The target was a DUF5666 domain-containing protein from an unclassified Anaeromyxobacter. The site lay across several of its strands and the neighbouring loops, and the starting design was a 75-residue minibinder that met this surface with two helices.

Target sequence: MKRTRTLTLLATLLTAPAAAAHEQGGRAMGVVESVTAQQLVVKTADGHSVAFTVTPETRFFRGEKPARREDVQVGQRAVIRGTHVGERLRADTVKLGAEKAPR

Starting binder sequence: SALRREIRQFDRRLFGDLDELMREFAELRASGASRRRKRRRRRELERRYAEAFDDHDRFSERVKRKRAAEAAARQ

A model of the two together, with the target as the first chain:
């Protein structure tokens, strides 16, 4: 027996990025750090990264108007409400700020 | 309309609060304050962060109810 694969419970998904989301029931607000067709990552005001799964039910807004996932750009301010699905966060609504994010 | 104006005003306040929180958290990280003072300040900022979400939730529910009432009245 040279090596045993440790397939342990390292399914602990994300440790640090959930601080604000875990404390706030899956909510986050901050600046968009990355966006793909399936994932949106926000760097929260306290500096943590929180990942949300994007689904067809995810609704996007800018002000009073609906927006699309394609309107999301890195550096935009965003307020996201999500739901815990297991150890992951699903994005329910994404509210985008004006195009001018702080540097 | 009045509802659209209300939404714009709320969003301006929400994102203004976010900008202020981002600045205050950054200042806290850079500060030379003691661990105890940093924890106390962080909890205060976290409460303001949560309060902004709670206000947003309450506002969103009001908008949802107003739109539902308008749709029903149009029936």
């Amino acid at each position: 027996m040279k090596r045993t694969r440790t397939l342990t419970l390292l399914a602990t998904l994300l440790t640090a990025p959930a601080a604000a989301a875990h404390e706030q029931g899956g909510r986050a607000m901050g600046v968009v750090e990355s966006v793909t067709a399936q994932q949106l990552v926000v760097k929260t005001a306290d500096g943590h990264s929180v990942a949300f799964t994007v689904t067809p039910e995810t609704r996007f807004f800018r002000g009073e108007k609906p927006a699309r996932r394609e309107d999301v750009q890195v550096g935009q301010r965003a307020v996201i409400r999500g739901t815990h699905v297991g150890e992951r966060l699903r994005a329910d609504t994404v509210k985008l700020g004006a195009e001018k994010a702080p540097r | 309309s009045a509802l659209r104006r209300e939404i714009r005003q709320f969003d301006r306040r929400l994102f203004g609060d976010l900008d202020e929180l981002m600045r205050e958290f950054a200042e806290l990280r850079a500060s030379g304050a003691s661990r105890r003072r940093k924890r106390r300040r962080r909890r205060e900022l976290e409460r303001r962060y949560a309060e902004a979400f709670d206000d947003h939730d309450r506002f969103s529910e009001r908008v949802k109810r107003k739109r539902a009432a308008e749709a029903a009245a149009r029936q």

All structures and effects on binding were computed rather than measured, each outcome reflecting how a predicted interface was rated.

## Round 1: p.Met22Leu

Met22, in the binder's first helix, rested against target Val31 and Ala45 and was replaced with leucine. In comparison to the starting design, the binder carrying p.Met22Leu showed essentially no change in predicted affinity. Leucine kept both contacts, and binder Tyr49 additionally reached target Thr44, suggesting that either hydrophobic side chain could cover this patch. Methionine was retained.

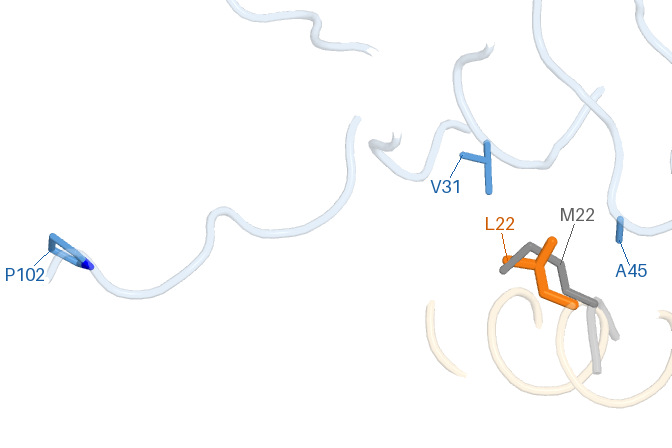
The p.Met22Leu mutation, with the old side chain in gray, the new one in orange, and target Val31, Ala45 and Pro102 in blue. Each close-up shows one of several predicted models, with close polar atoms joined by dashes; only those that persist from model to model count as bonds in the text.

## Round 2: p.Leu14Asn

Binder Leu14, also in the first helix, lay against target Val79. Binding was modelled for p.Leu14Asn, which hurt it greatly. Asparagine only grazed target Met29 and Val79, while binder Phe15 lost contact with target Lys95 and binder Asp54 lost its salt bridge to target Arg27. A polar amide was probably a poor cover for this nonpolar strand surface.

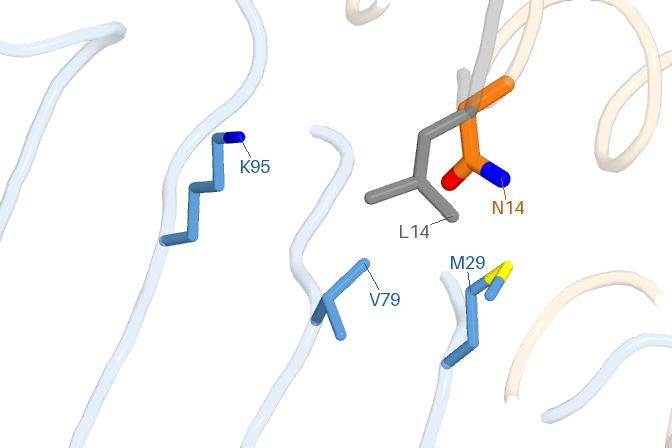
The p.Leu14Asn mutation beside target Met29, Val79 and Lys95.

## Round 3: p.Met22Asp and p.Glu46Asp

Aspartate replaced both binder Met22, which touched target Val31 and Ala45, and binder Glu46, a second-helix residue near the like-charged target Asp46. This variant was predicted to bind far more loosely than the current lead. It could not be placed reliably on the target, so its contacts were unknown. Charging a hydrophobic contact while keeping two acids close together may have been responsible, but neither mutation was tested alone.

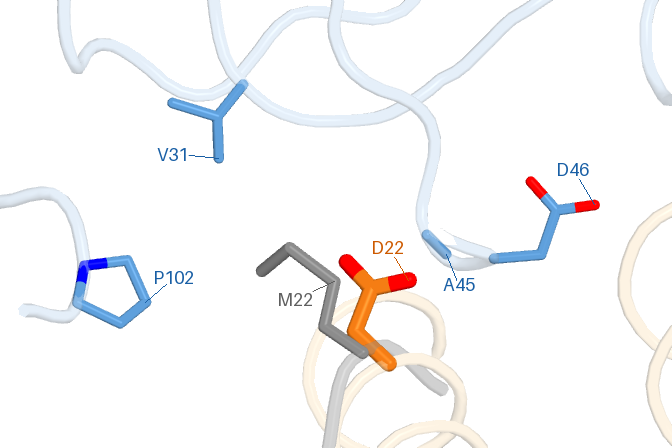
The p.Met22Asp mutation, with the variant laid onto the earlier design's pose, near target Val31, Ala45 and Asp46.

## Round 4: p.Phe25Leu

The ring of Phe25, in the binder's first helix, covered target loop residues Ala45 and Asp46. Compared with the current lead, the binder carrying p.Phe25Leu showed a large loss of predicted affinity. No dependable arrangement of the complex emerged. Because leucine is also hydrophobic, the reach or flat face of the ring probably mattered.

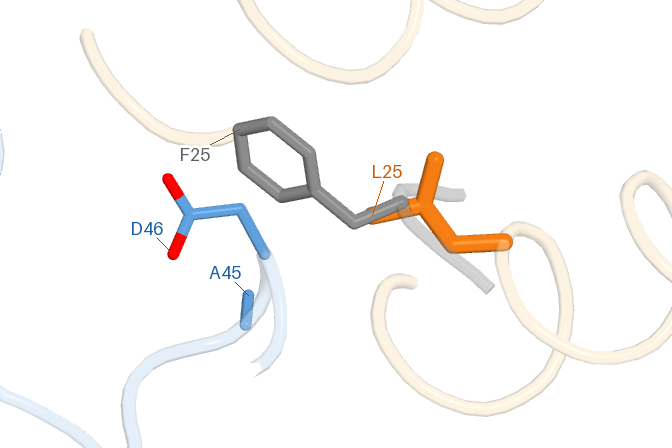
The p.Phe25Leu mutation with target Ala45 and Asp46.

## Round 5: p.Glu46Met

Binder Glu46, whose negative charge lay near target Asp46, was changed to methionine. Binding was evaluated for p.Glu46Met, which was predicted to help. Methionine settled against target Asp46, probably relieving repulsion while supplying a flexible, neutral contact with the loop. This variant became the current lead.

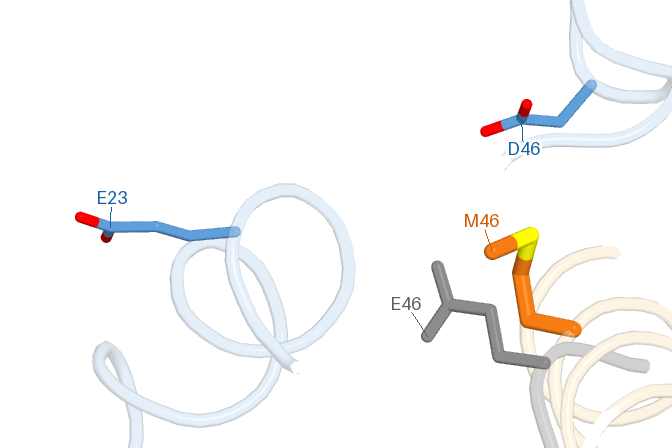
The p.Glu46Met mutation near target Glu23 and Asp46.

## Round 6: p.Asp19Pro

Asp19, in the binder's first helix, formed a salt bridge with target Arg77 and touched target Pro102. With p.Asp19Pro, the binder was expected to hold the target much more loosely. Proline still touched Arg77 but could not pair with its charge, and binder His56 lost a hydrogen bond to target Arg81. Proline also lacks a backbone amide hydrogen and may have distorted the helix, outweighing new contacts made by binder Leu14 and Leu21.

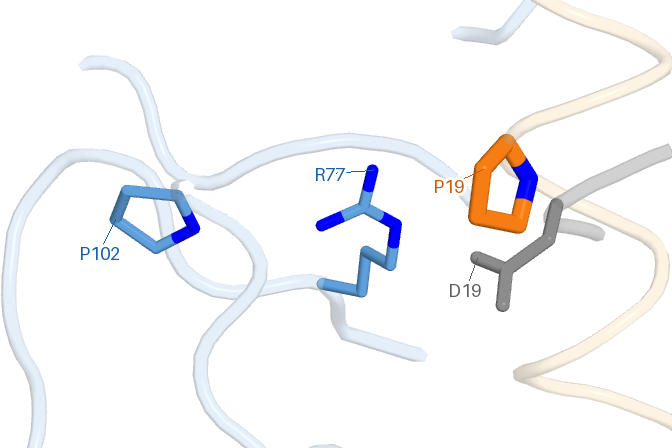
The p.Asp19Pro mutation beside target Arg77 and Pro102.

## Round 7: p.Phe53Asp and p.Glu61Asp

Two residues in the binder's second helix became aspartate: Phe53, which lay across target Arg27, Ala28 and Met29, and Glu61, which had no consistent partner. Relative to the current lead, the double mutant showed a gain in predicted affinity, and both mutations were carried forward.

Binder Asp53 gave up target Ala28, kept the other two contacts and formed a salt bridge with Arg27, while binder Asp61 paired with target Arg81. Binder His56 exchanged its hydrogen bond to Arg81 for packing against target Val79 and Arg81. Better charge matching with the arginines or reduced bulk at position 53 could have explained the gain, which could not be assigned to either mutation.

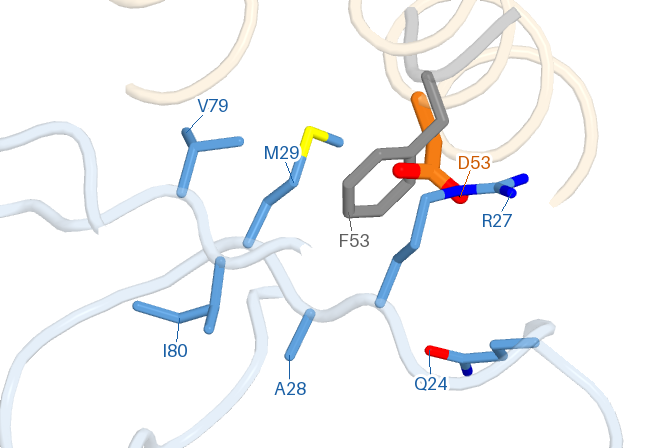
The p.Phe53Asp mutation among target residues including Arg27, Ala28, Met29 and Val79.

## Round 8: p.Arg4Glu

Arg4, near the start of the binder's first helix, touched target Glu64. Binding was modelled for the charge reversal p.Arg4Glu, which neither helped nor hurt appreciably. Glutamate kept the same contact, and binder Met46 picked up target Ala18. The arginine had not formed a salt bridge with Glu64, which may explain why its charge mattered little. The current lead kept Arg4.

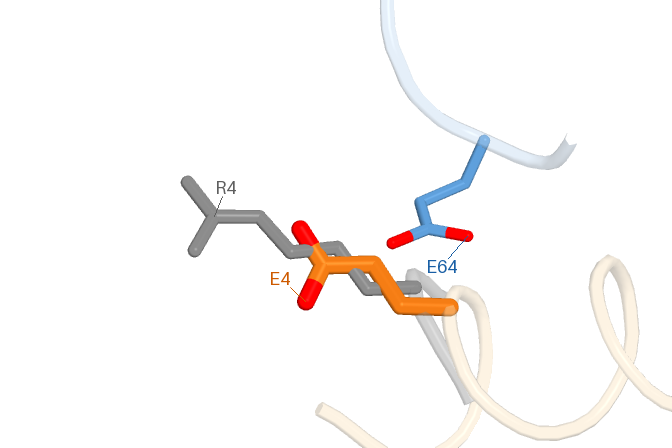
The p.Arg4Glu mutation next to target Glu64.

## Round 9: p.Leu21Gly

Leu21, in the binder's first helix, made only glancing contact with target Ala45. The p.Leu21Gly variant was predicted to bind far more loosely than the current lead. Glycine still skimmed Ala45, but the binder shifted: its Arg4 and Arg8 left target Glu64, and its Arg42 reached target Ala21 and Asp46. The local contact did not explain the loss. Glycine favors helices poorly, so leucine may have been supporting the binder's own shape.

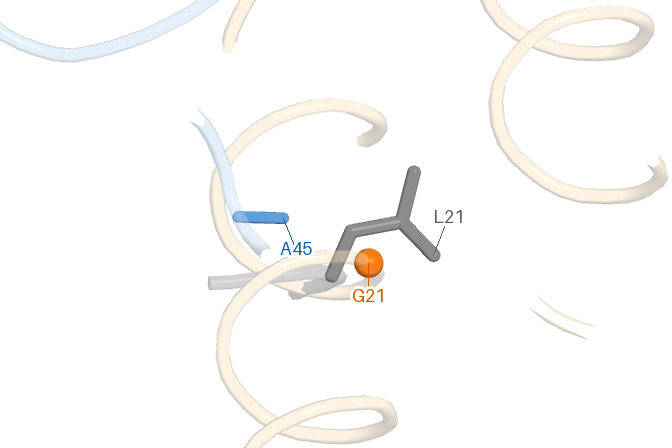
The p.Leu21Gly mutation with target Ala45.

## Round 10: p.Asp53Ala

Binder Asp53 touched target Arg27 and Met29 and formed a salt bridge with the arginine. In comparison to the current lead, the binder carrying p.Asp53Ala showed a gain in computed affinity and became the new lead. Alanine kept both contacts without the salt bridge, and neighbouring binder Ala52 now met Met29. Together with round 7, this suggested that a small side chain mattered more here than a charge, perhaps by letting the helix fit snugly against the strand.

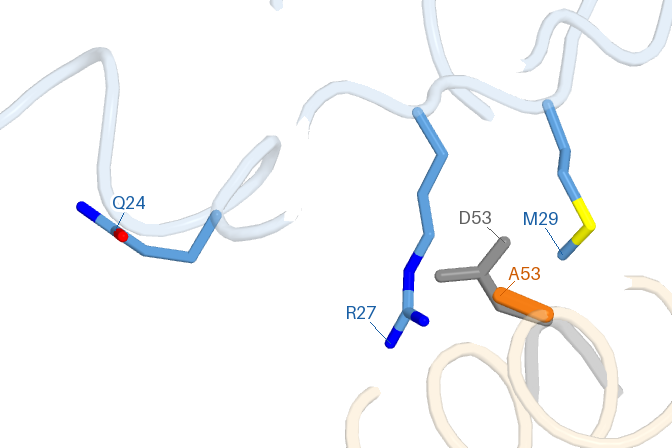
The p.Asp53Ala mutation near target Gln24, Arg27 and Met29.

## Round 11: p.Leu18Phe

Leu18, in the binder's first helix, sat against target Met29 and Gly30. Binding was evaluated for p.Leu18Phe, which was predicted to hurt it severely. The ring kept those contacts and added target Arg77, but binder Phe15, Met22 and Ala53 lost contact with target Ala78, Arg77 and Met29, respectively. The extra bulk probably crowded a closely fitted part of the interface.

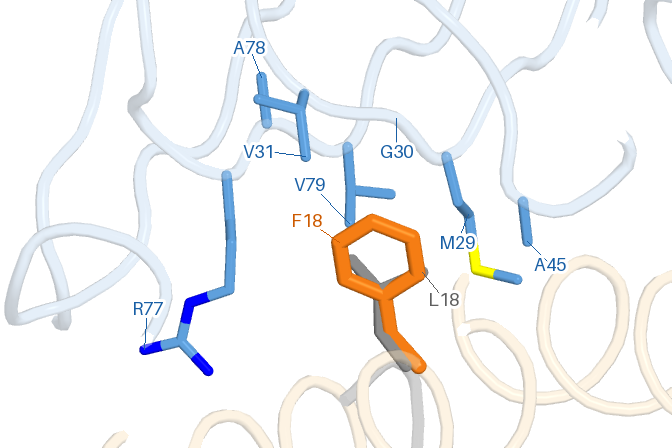
The p.Leu18Phe mutation among target residues including Met29, Gly30, Arg77 and Ala78.

## Round 12: p.Ile7Phe and p.Met46Arg

Binder Ile7, in the first helix, touched target Glu64, and binder Met46, in the second, touched target Asp46. With p.Ile7Phe and p.Met46Arg together, the design was predicted to bind more loosely than the current lead.

Phe7 reached target Gly63 as well as Glu64, and Arg46 formed a salt bridge with target Asp46. However, binder Arg8 no longer packed against Glu64, binder Asp11 lost its hydrogen bond to the Gly63 backbone, and binder Ala52 left target Met29. These losses may have outweighed the new charge pair, although the separate effects of the mutations were unresolved.

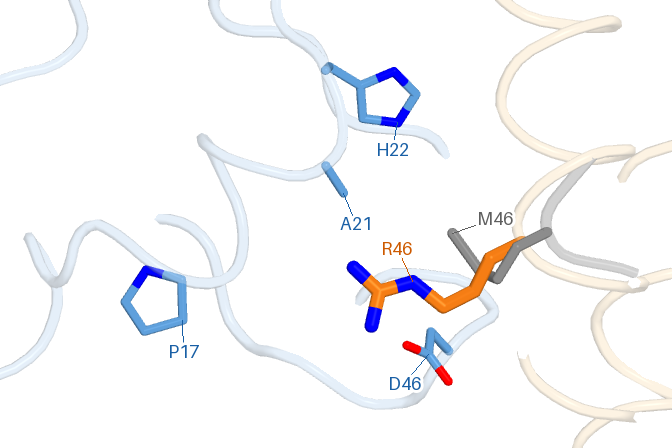
The p.Met46Arg mutation near target Pro17, Ala21, His22 and Asp46.

## Round 13: p.Tyr49His

Tyr49, in the binder's second helix, hydrogen-bonded to the backbone of target Met29 and lay against both Met29 and Ala45. Compared with the current lead, the binder carrying p.Tyr49His showed a loss of predicted affinity. Histidine kept only the packing with Met29, and binder Ala53 lost its own contact with that residue. The shorter side chain apparently could not reach the backbone as the tyrosine hydroxyl had.

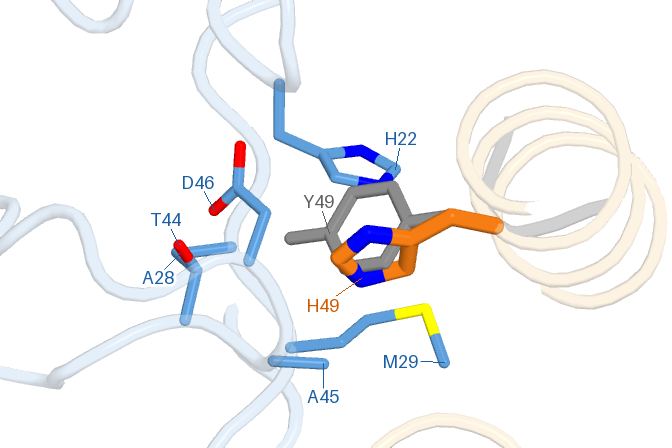
The p.Tyr49His mutation among target residues including Met29, Thr44 and Ala45.

## Round 14: p.Asp57His

Asp57, in the binder's second helix, formed salt bridges with both target Arg27 and Arg81. Binding was modelled for p.Asp57His, which weakened it. Histidine touched Arg81 but made neither bridge, and binder Ser60 lost contact with that arginine. A largely neutral ring was probably a poor substitute for a carboxylate between two positive charges.

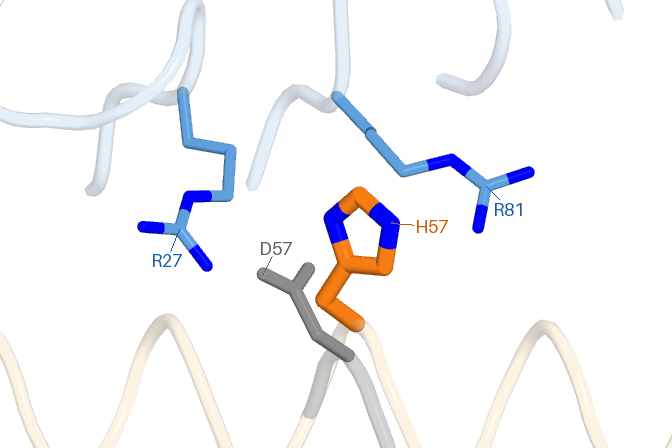
The p.Asp57His mutation with target Arg27 and Arg81.

## Round 15: p.Asp57Leu

Binder Asp57, paired with target Arg27 and Arg81, was next replaced with leucine. This variant was expected to bind more loosely than the current lead. Leucine touched both arginines without offsetting their charge. Binder His56 and Ser60 lost contact with Arg81, and the positive binder Lys64 now lay near it. Both replacements at position 57 thus pointed to a need for negative charge beyond simple contact.

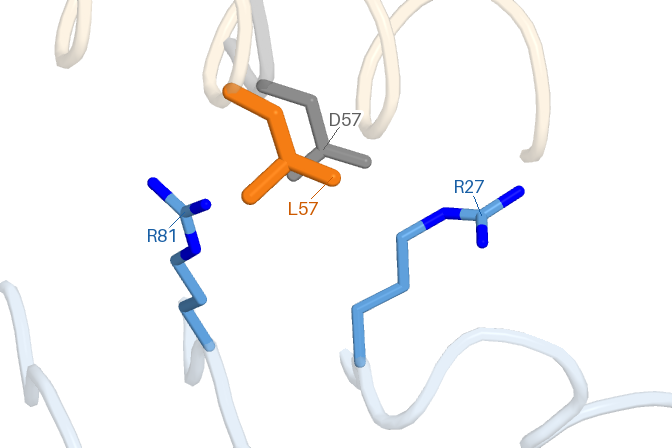
The p.Asp57Leu mutation beside target Arg27 and Arg81.

## Round 16: p.Leu18Gln

Binder Leu18, resting on target Met29 and Gly30, was changed to glutamine. Relative to the current lead, the binder carrying p.Leu18Gln showed a loss of computed affinity. Glutamine kept both contacts and added a hydrogen bond to the Gly30 backbone, but binder Met22 left target Arg77 and binder Ala53 left Met29. The new bond probably did not repay the cost of taking an amide out of water. Alongside round 11, this suggested a preference for a nonpolar side chain of moderate size.

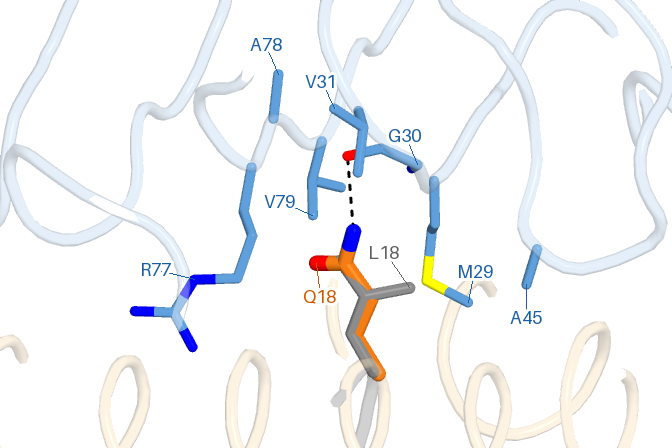
The p.Leu18Gln mutation among target residues including Met29, Gly30, Val31 and Arg77.

## Round 17: p.Leu14Asp

Binder Leu14, which covered target Val79, was replaced with aspartate. Binding was evaluated for p.Leu14Asp, which was predicted to hurt it greatly. Aspartate formed a salt bridge with target Lys95 but gave up Val79, and binder Ala53 lost target Met29. As with asparagine in round 2, losing hydrophobic cover over the valine was the likely cause, and a charge pair did not compensate.

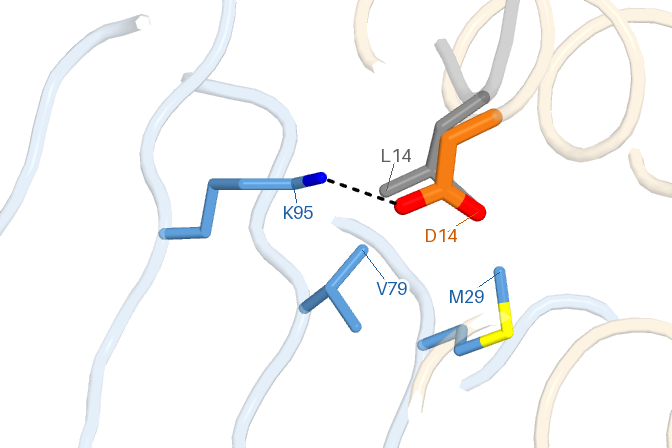
The p.Leu14Asp mutation near target Met29, Val79 and Lys95.

## The resulting design

The best design overall was the lead from round 10, which was predicted to bind far better than the starting binder. It differed from the start by p.Glu46Met, p.Phe53Ala (reached through aspartate) and p.Glu61Asp, all in the second helix, and its interface was modelled with confidence.

Final binder sequence: SALRREIRQFDRRLFGDLDELMREFAELRASGASRRRKRRRRRELMRRYAEAADDHDRFSDRVKRKRAAEAAARQ

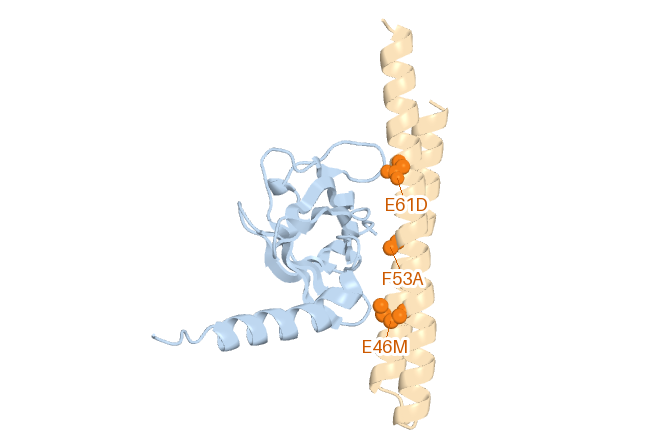
The whole final complex, with the target in pale blue, the binder in pale orange and the side chains that differ from the start as orange spheres.

## What the target wants from a binder

The predictions favored a closely fitted hydrophobic face on the first helix: binder Leu14 on target Val79, Leu18 on target Met29 and Gly30, methionine or leucine at position 22 on target Val31 and Ala45, and Phe25 over target Ala45 and Asp46. Binder Phe15 spanned target Arg77 to Val79 and Lys95 to Gly97, while binder Arg8 and Asp11 paired with target Glu64 and Lys95, although these three binder residues were never varied. Binder Asp19 supplied an acid for target Arg77.

On the second helix, the predictions favored neutral methionine at position 46 beside target Asp46, tyrosine at 49 to reach the backbone of target Met29, a small residue at 53, and an acid at 57 between target Arg27 and Arg81. Binder Asp61 also paired with Arg81, but its contribution was not isolated.

The predictions disfavored polar side chains at binder positions 14 and 18, extra bulk at 18, shorter side chains at 25 and 49, loss of the charge at 57, and helix-disrupting residues at 19 and 21. A new salt bridge or hydrogen bond did not improve predicted binding when it came at the expense of the leucines in the hydrophobic centre.